Working Through a Binder Interface on a Winged Helix-Turn-Helix Regulator

The target is a winged helix-turn-helix transcriptional regulator from Lactobacillus mulieris, a member of a family that typically binds DNA. All structures and binding verdicts below are computed; none comes from an experiment.

Target sequence: MLVTRIKYSYSNGKEEIVPTLIDLTAQLSELEAKVYSCIPKGKANAISQKELAIKVGINPRSVGSIIQKLRTKYFLAIGSSRDYPRSGYFRISSLEEFNQVKNMLINSRDELDRTISCLDKTEFGFN

The binder is a 63-residue minibinder built mainly from two helices.

Starting design: SREIRRIRQDIVLKIWEIGFLIEELAEEAEKEEDPEEKKRLESKIRRLARAAKPLIKILKALQ

Structure prediction before any mutation:
């Protein structure tokens, strides 16, 4: 999902609601759907927060808030890029692209965690 | 708190991963002509779908 969960029909006749990444804009508010529709697929096509705000016609801070809601409440796979050729948001479109985004997030978080751990130890020991 | 936001981020990433894995397995299962291999792929889909349920529950409880 996952904006939607799709009923999957197994070959044994069993049906189950499975998470999918199918984009169903009918479940979003009009503004949320507009924001999401303006986010391009693929890292190479990333749209900046400023450009997205202009396209949608809203405040850039509102764009950030809406994207966070799309990610956490609707489980839409929206990646962020800060690198060449474009910085901004993009829709993650494959498992391979997802793994690239996940690895970058984990590496950035691990770097931050190492820094914070050093500061915690320094507070006790004064470096 | 930062720890709660980090846990929420990890859960969201896992749910996204499960979704992409299911989509890939479903495409593979649809193309598969060997009924035993098709059943094997569908079993993986079922296990992944069931693993996502508790993750969604935990995420809602953290909000």
């Amino acid at each position: 999902m996952l904006v939607t969960r799709i009923k999957y029909s197994y070959s044994n006749g069993k049906e189950e609601i499975v998470p999918t990444l199918i984009d169903l804009t009918a479940q979003l508010s009009e503004l949320e759907a507009k924001v999401y529709s303006c986010i391009p697929k693929g890292k190479a096509n990333a749209i900046s927060q400023k450009e997205l705000a202009i396209k949608v016609g809203i405040n850039p801070r509102s764009v950030g808030s809406i994207i966070q809601k799309l990610r956490t409440k609707y489980f839409l796979a929206i990646g962020s890029s800060r690198d060449y050729p474009r910085s901004g948001y993009f829709r993650i479109s494959s498992l391979e692209e997802f793994n690239q985004v996940k690895n970058m997030l984990i590496n950035s978080r691990d770097e931050l965690d190492r820094t914070i751990s050093c500061l915690d130890k320094t507070e006790f020991g004064f470096n | 708190s930062r720890e709660i936001r980090r846990i929420r981020q990890d859960i969201v990433l896992k749910i996204w991963e499960i979704g992409f894995l299911i989509e890939e397995l479903a495409e593979e299962a649809e193309k598969e002509e060997d009924p035993e291999e098709k059943k094997r792929l569908e079993s993986k889909i079922r296990r992944l779908a069931r693993a996502a349920k508790p993750l969604i529950k935990i995420l809602k409880a953290l909000q």

The binder's first helix does most of the work. Its Trp16 and Phe20 sit in a greasy patch that includes the target's Ala77, Ile92 and Phe98. Nearby, binder Asp10 forms a salt bridge with target Arg109, Arg6 with Asp113, and Glu17 with Lys102. The second helix reaches target Tyr8, Tyr10 and Ser11, and its Leu59 rests against Phe75. Each step below tests changes on the incumbent, the best design so far.

Problem 1. Ile22 lies against target Val18 and Pro19, while Glu23 only grazes Thr20 and Leu21. What does Ile22Leu + Glu23Lys do? Solution. Predicted affinity is essentially unchanged, and the incumbent stays. Leu22 keeps Val18 but loses Pro19, and Lys23 now meets Ile6. Leucine and isoleucine are alike in size and greasiness, which may be why little changes.

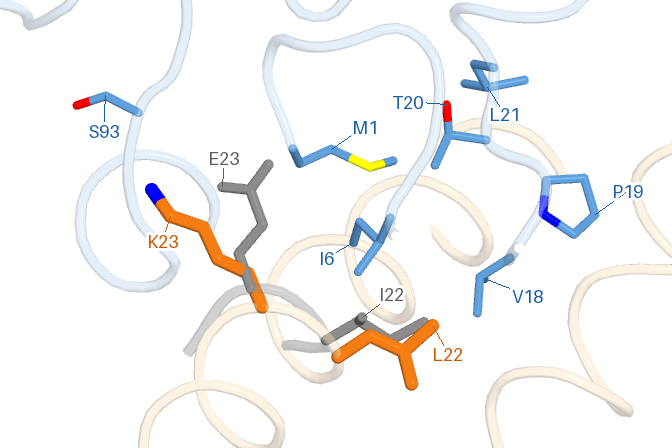
Ile22Leu and Glu23Lys near target Val18, Pro19 and Ile6, with the old side chains in gray, the new ones in orange and the target's residues in blue. Only one of the repeated predictions is pictured each time, with dashes for its possible hydrogen bonds; the discussion ignores those that don't recur across predictions.

Problem 2. Leu13 lightly meets target Phe98 and Leu105, Phe20 fills the greasy patch, Glu24 lies on Leu95, and Arg50 sits near the like-charged Lys14. How does Leu13Arg + Phe20Trp + Glu24Pro + Arg50Ile fare? Solution. It ranks worse, so the incumbent stays. The model cannot place this variant reliably, leaving its new contacts unknown. Proline fits poorly inside a helix, which may contribute, but the four changes are not separated.

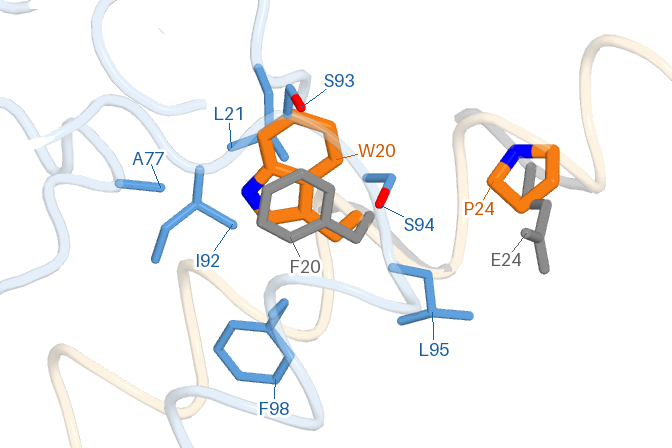
Phe20Trp and Glu24Pro, with the variant laid onto the earlier design's pose, near target Ala77, Ile92, Leu95 and Phe98.

Problem 3. Trp16 spreads over target Phe75, Leu76, Ala77, Ile92 and Phe98, and its side chain hydrogen-bonds to the backbone of Phe75. Lys39 has no lasting contact. What follows from Trp16Val + Lys39Thr? Solution. The pair is a poorer predicted binder and is not kept. Its pose is uncertain, but valine is much smaller than tryptophan and cannot make that side-chain hydrogen bond, a likely reason for the drop.

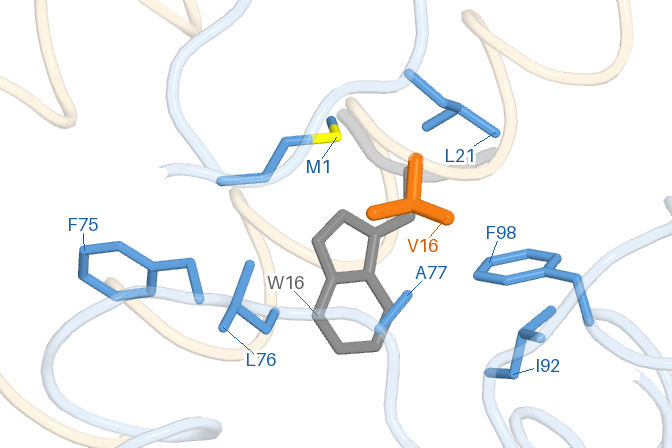
Trp16Val near target Phe75, Leu76, Ala77, Ile92 and Phe98.

Problem 4. Asp10 pairs with target Arg109, Gly19 lightly meets Pro19 and Leu21, Phe20 sits in its greasy patch, and Ala29 brushes Tyr8. What does Asp10Glu + Gly19Leu + Phe20Tyr + Ala29Glu do? Solution. It is predicted to diminish binding, and the incumbent is unchanged. No dependable pose shows where the new side chains go. One possible cause is tyrosine's polar hydroxyl among mostly greasy neighbours, though any of the four could matter.

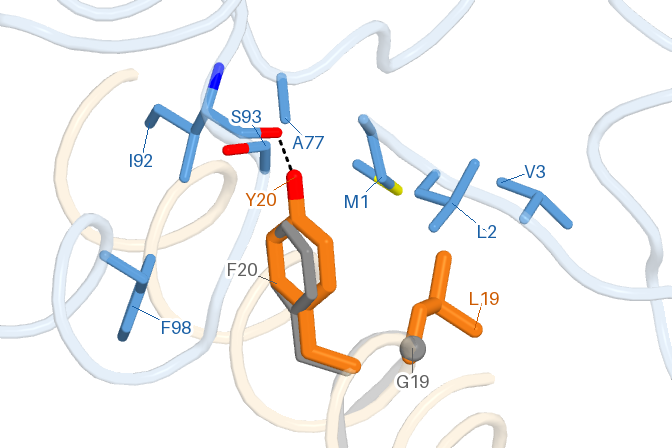
Phe20Tyr and Gly19Leu near target Ala77, Ile92 and Phe98.

Problem 5. Gln9 just reaches target Leu105 and Arg109, and Lys53 has no steady partner. What does Gln9Glu + Lys53Glu do? Solution. Predicted affinity is much higher, and this design becomes the incumbent. Glu9 forms a salt bridge with Arg109, whereas Glu53 only grazes Pro19. The pose also shifts: Arg6's backbone hydrogen-bonds to Arg109, Leu13 settles on Phe98 and Ile56 on Phe75, while Phe20 leaves Leu21. Opposite charges at position 9 and Arg109 plausibly help, but the pair was not split.

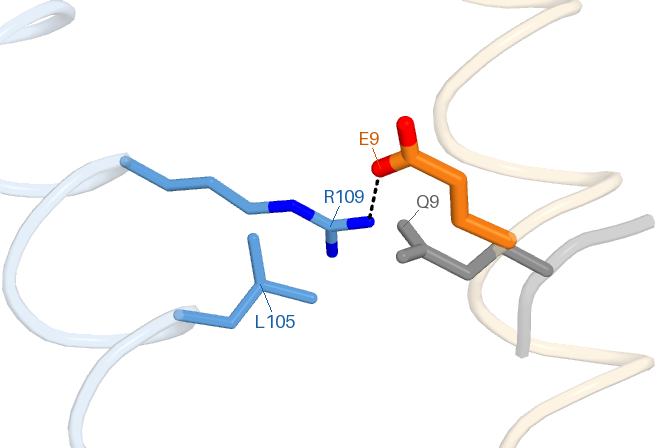
Gln9Glu near target Leu105 and Arg109.

Problem 6. Phe20 now lies among target Ala77, Ile92, Ser93, Ser94, Leu95 and Phe98, and Ile45 touches nothing steadily. How does Phe20Gln + Ile45Leu rank? Solution. Much worse; the incumbent holds. The variant's pose is not trustworthy, so its contacts cannot be read. Glutamine is polar and has no aromatic ring, which probably suits this mostly greasy site poorly.

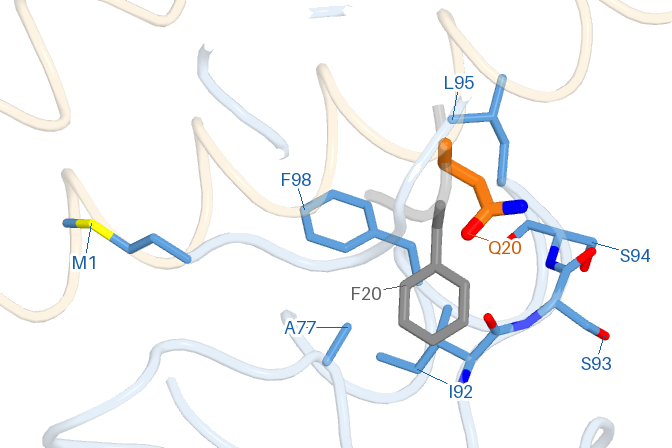
Phe20Gln near target Ala77, Ile92, Leu95 and Phe98.

Problem 7. Leu13 rests on target Phe98, Glu23 skims Met1, Glu24 lies along Leu95, and Gln63 is free of steady contact. What is the effect of Leu13Arg + Glu23Asp + Glu24Met + Gln63Lys? Solution. It is expected to reduce affinity strongly, so nothing carries forward. The new arrangement is not modelled with confidence. A charged arginine replacing a greasy leucine beside Phe98 is a plausible culprit, but not an isolated one.

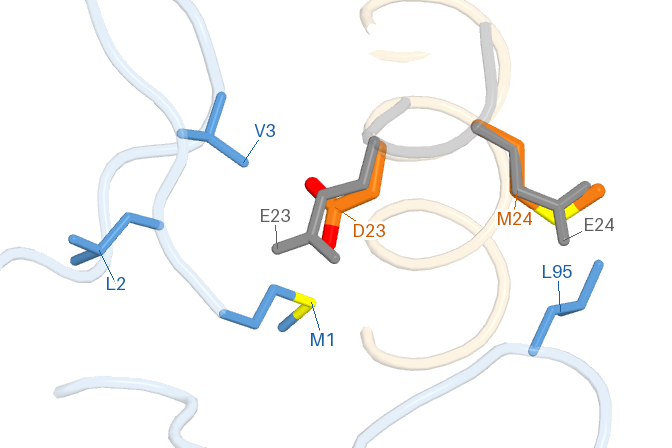
Glu23Asp and Glu24Met, with the variant laid onto the earlier design's pose, near target Met1 and Leu95.

Problem 8. Leu59 leans on target Phe75, while Arg8, Lys44 and Pro54 have no steady contacts. What does Arg8Lys + Lys44Arg + Pro54Arg + Leu59Tyr do? Solution. This is a better predicted binder and the new incumbent. Tyr59 keeps Phe75 and adds Thr72; the other three positions still touch nothing steadily. Val12 gains Phe75, and Leu21 loses its firm hold on Leu95. Tyrosine's larger, aromatic side chain may help at position 59, though the other changes could contribute.

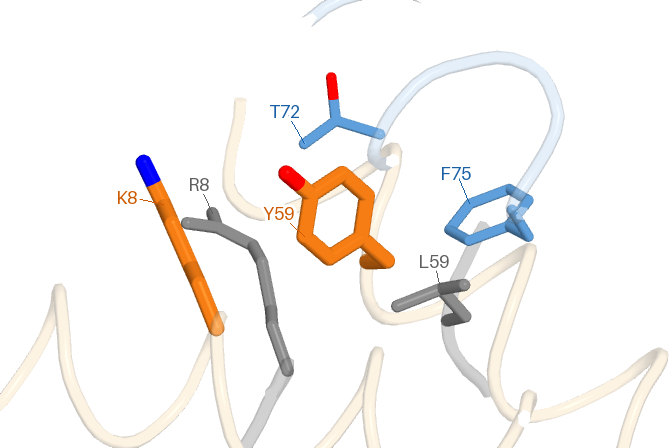
Leu59Tyr and Arg8Lys near target Thr72 and Phe75.

Problem 9. Arg2 lightly meets target Leu112, Asp113 and Ile116; Ile15 contacts Phe75, Glu17 contacts Phe98, and Ala26 brushes Tyr8. Where does Arg2His + Ile15Met + Glu17Asp + Ala26Gln lead? Solution. To much lower predicted affinity, with the incumbent retained. The resulting pose is too uncertain to interpret. Aspartate is shorter than glutamate and may reach Phe98 less well, but the four effects remain tangled.

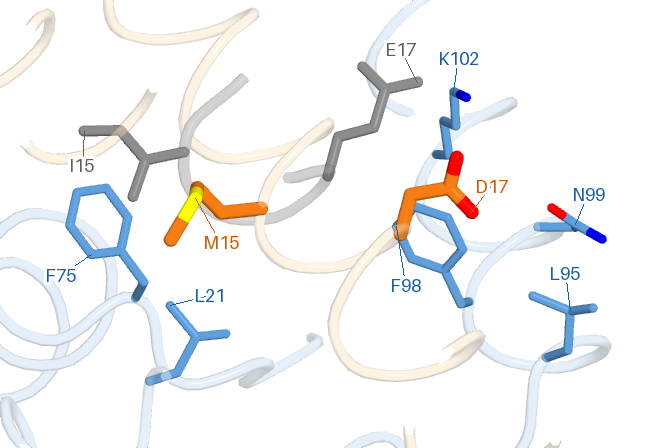
Glu17Asp and Ile15Met near target Phe75, Leu95 and Phe98.

Problem 10. Leu13 now covers target Phe98 and Leu105, Ile22 meets Thr20, Glu24 lies on Leu95, and Ala26 grazes Tyr8. What happens with Leu13Val + Ile22Phe + Glu24Trp + Ala26Met? Solution. Binding is predicted to diminish, and the incumbent remains. Val13 keeps Phe98 but not Leu105, Phe22 moves to Leu21, Trp24 retains Leu95, and Met26 loses Tyr8. As the pose shifts, Arg6 gives up its backbone hydrogen bond to Arg109. Valine's smaller size may explain the loss of Leu105.

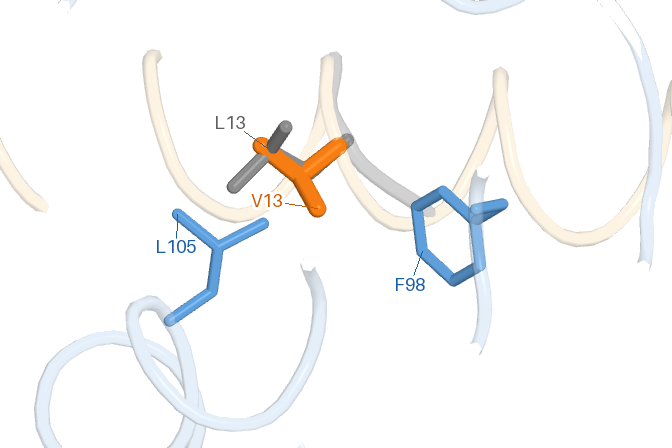
Leu13Val, with the old binder laid onto the new pose, near target Phe98 and Leu105.

Problem 11. Phe20 still occupies its six-residue site, and Glu42 lightly touches target Tyr8. What does Phe20Thr + Glu42Trp do? Solution. Predicted affinity stays about level, and the incumbent is kept. Thr20 retains only Ser94 and Leu95, and Trp42 has no steady contact. In a shifted pose, Leu21 gains Leu95 and Glu24's side chain hydrogen-bonds to that residue's backbone, but Trp16 loses its hydrogen bond to Phe75. The new contacts may offset the losses; the contact list does not settle it.

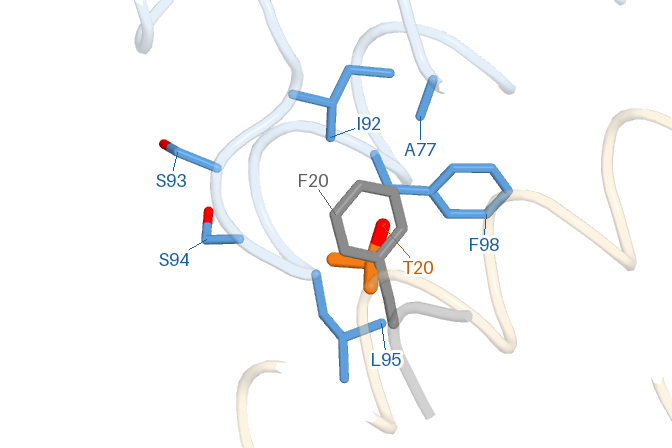
Phe20Thr near target Ala77, Ile92, Ser94, Leu95 and Phe98.

Problem 12. Arg2 makes light contact with target Leu112, Asp113 and Ile116, and Lys38 with Tyr8. How does Arg2Ile + Lys38Asp compare? Solution. It ranks level with the incumbent, which stays. Ile2 still grazes Leu112 but leaves the other two, and Asp38 has no lasting contact. Both original contacts were slight, so there was probably little to lose.

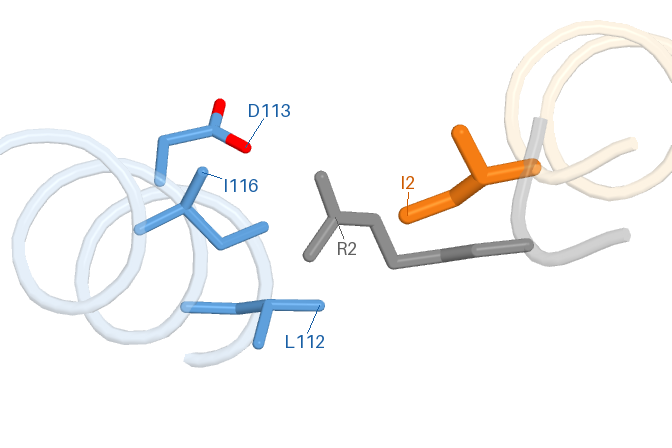
Arg2Ile near target Leu112, Asp113 and Ile116.

Problem 13. Leu21 makes slight contact with target Leu95, and Ala49 has no steady partner. What does Leu21Val + Ala49Ser bring? Solution. No real difference in predicted affinity; the incumbent stands. Val21 sits more firmly on Leu95, and Ser49's side chain hydrogen-bonds to the backbone of Thr20. These gains do not show in the ranking, perhaps because polar groups freed from water gain little overall.

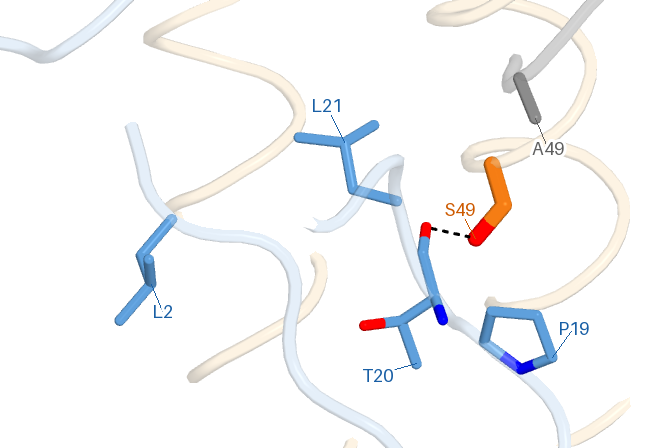
Ala49Ser near target Pro19, Thr20 and Leu21.

Problem 14. Arg6 pairs with target Asp113, Glu9 with Arg109, Glu17 lies on Phe98, and Tyr59 on Thr72 and Phe75. What does Arg6Tyr + Glu9Asp + Glu17Phe + Tyr59Phe do? Solution. It ranks far worse and is dropped. Tyr6 loses the Asp113 salt bridge, and Asp9 merely grazes Arg109. Phe17 adds Leu95, and Phe59 keeps both its contacts. The pose shifts, and Trp16 leaves Phe75. Losing two charge pairs is a reasonable explanation, though not a proven one.

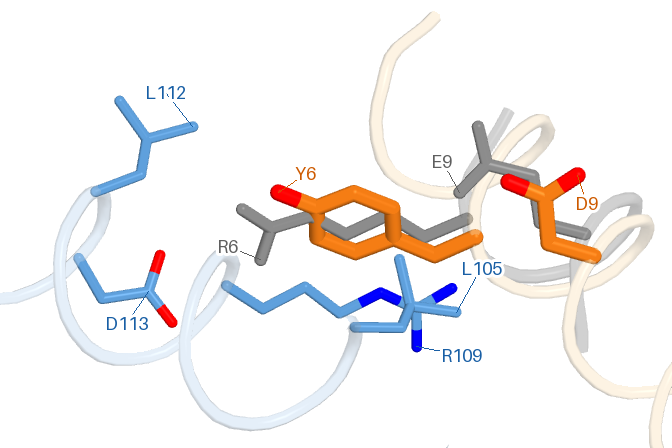
Arg6Tyr and Glu9Asp near target Arg109 and Asp113.

Problem 15. Glu17 rests on target Phe98, Ala26 skims Tyr8, Ile56 meets Leu2 and Phe75, and Tyr59 meets Thr72 and Phe75. How does Glu17Tyr + Ala26Leu + Ile56Leu + Tyr59Thr perform? Solution. It is a much poorer predicted binder, leaving the incumbent in place. Tyr17 adds Leu95, but Leu26 loses Tyr8, Leu56 loses Leu2, and Thr59 loses Thr72, all in a shifted pose. Threonine is smaller than tyrosine and has no ring, which may weaken this edge.

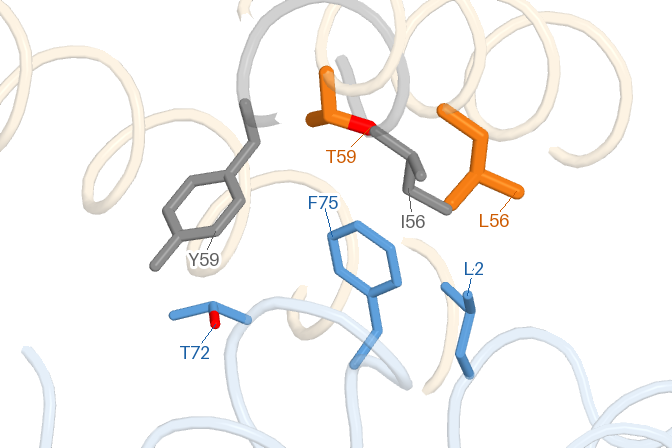
Ile56Leu and Tyr59Thr near target Leu2, Thr72 and Phe75.

Problem 16. Leu13 covers target Phe98 and Leu105, and Leu21 lightly meets Leu95. What is the result of Leu13Phe + Leu21Lys? Solution. Predicted affinity falls sharply, and the incumbent is retained. Phe13 keeps both partners, Lys21 lies against Leu95, and Glu17 even gains a salt bridge with Lys102. The pose shifts, however, and Arg6's backbone loses its hydrogen bond to Arg109. These contacts do not fully explain so large a drop; phenylalanine's extra bulk may be part of it.

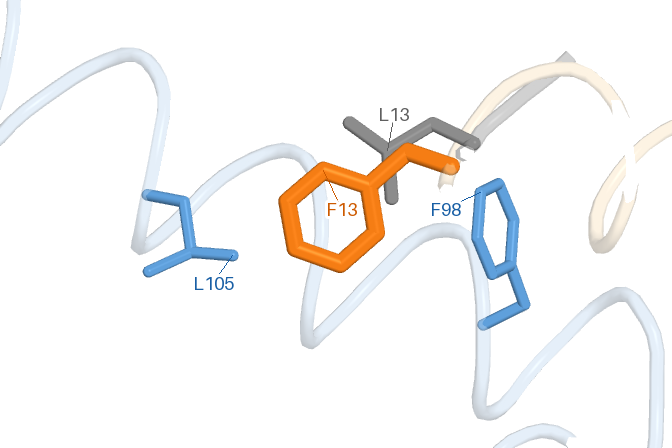
Leu13Phe near target Phe98 and Leu105.

The overall best is therefore the design from step 8, which carries Arg8Lys, Gln9Glu, Lys44Arg, Lys53Glu, Pro54Arg and Leu59Tyr. It is predicted to bind far better than the starting design, with a confidently modelled interface.

Final design: SREIRRIKEDIVLKIWEIGFLIEELAEEAEKEEDPEEKKRLESRIRRLARAAERLIKIYKALQ

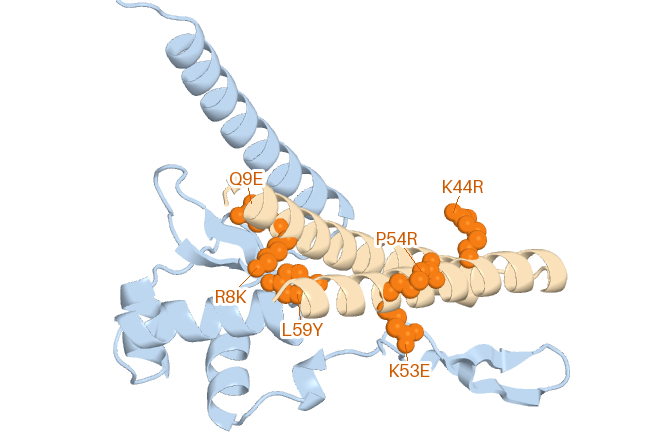
The whole final complex, with the target in pale blue, the binder in pale orange, and the side chains that differ from the start as orange spheres.

What does this target want from a binder? The predictions favor a first helix with a greasy face and a charged end. Trp16 is the broadest contact, covering target Phe75, Ala77, Ile92 and Phe98, and a large aromatic side chain looks best there. Leucine suits position 13, against Phe98 and Leu105: arginine, valine and phenylalanine all appear only in designs that rank worse. Phenylalanine is a sound choice at position 20, but not a strict need, since threonine holds level alongside Glu42Trp.

At the charged end, the predictions favor acids at binder positions 9 and 10 facing target Arg109, and Arg6 facing Asp113. At position 9, glutamate looks better than the shorter aspartate. On the second helix, Tyr59 and Ile56 cover Phe75 and its neighbours, and an aromatic residue at 59 seems useful. Glu17 is best left alone, as every design that replaces it ranks far worse.

The main things to avoid are charge or polarity in the greasy patch, shrinking Trp16, and breaking the charge pairs. Positions 2, 22, 23 and 49 tolerate some changes. Because changes were always tested together, these remain leanings rather than rules for single residues.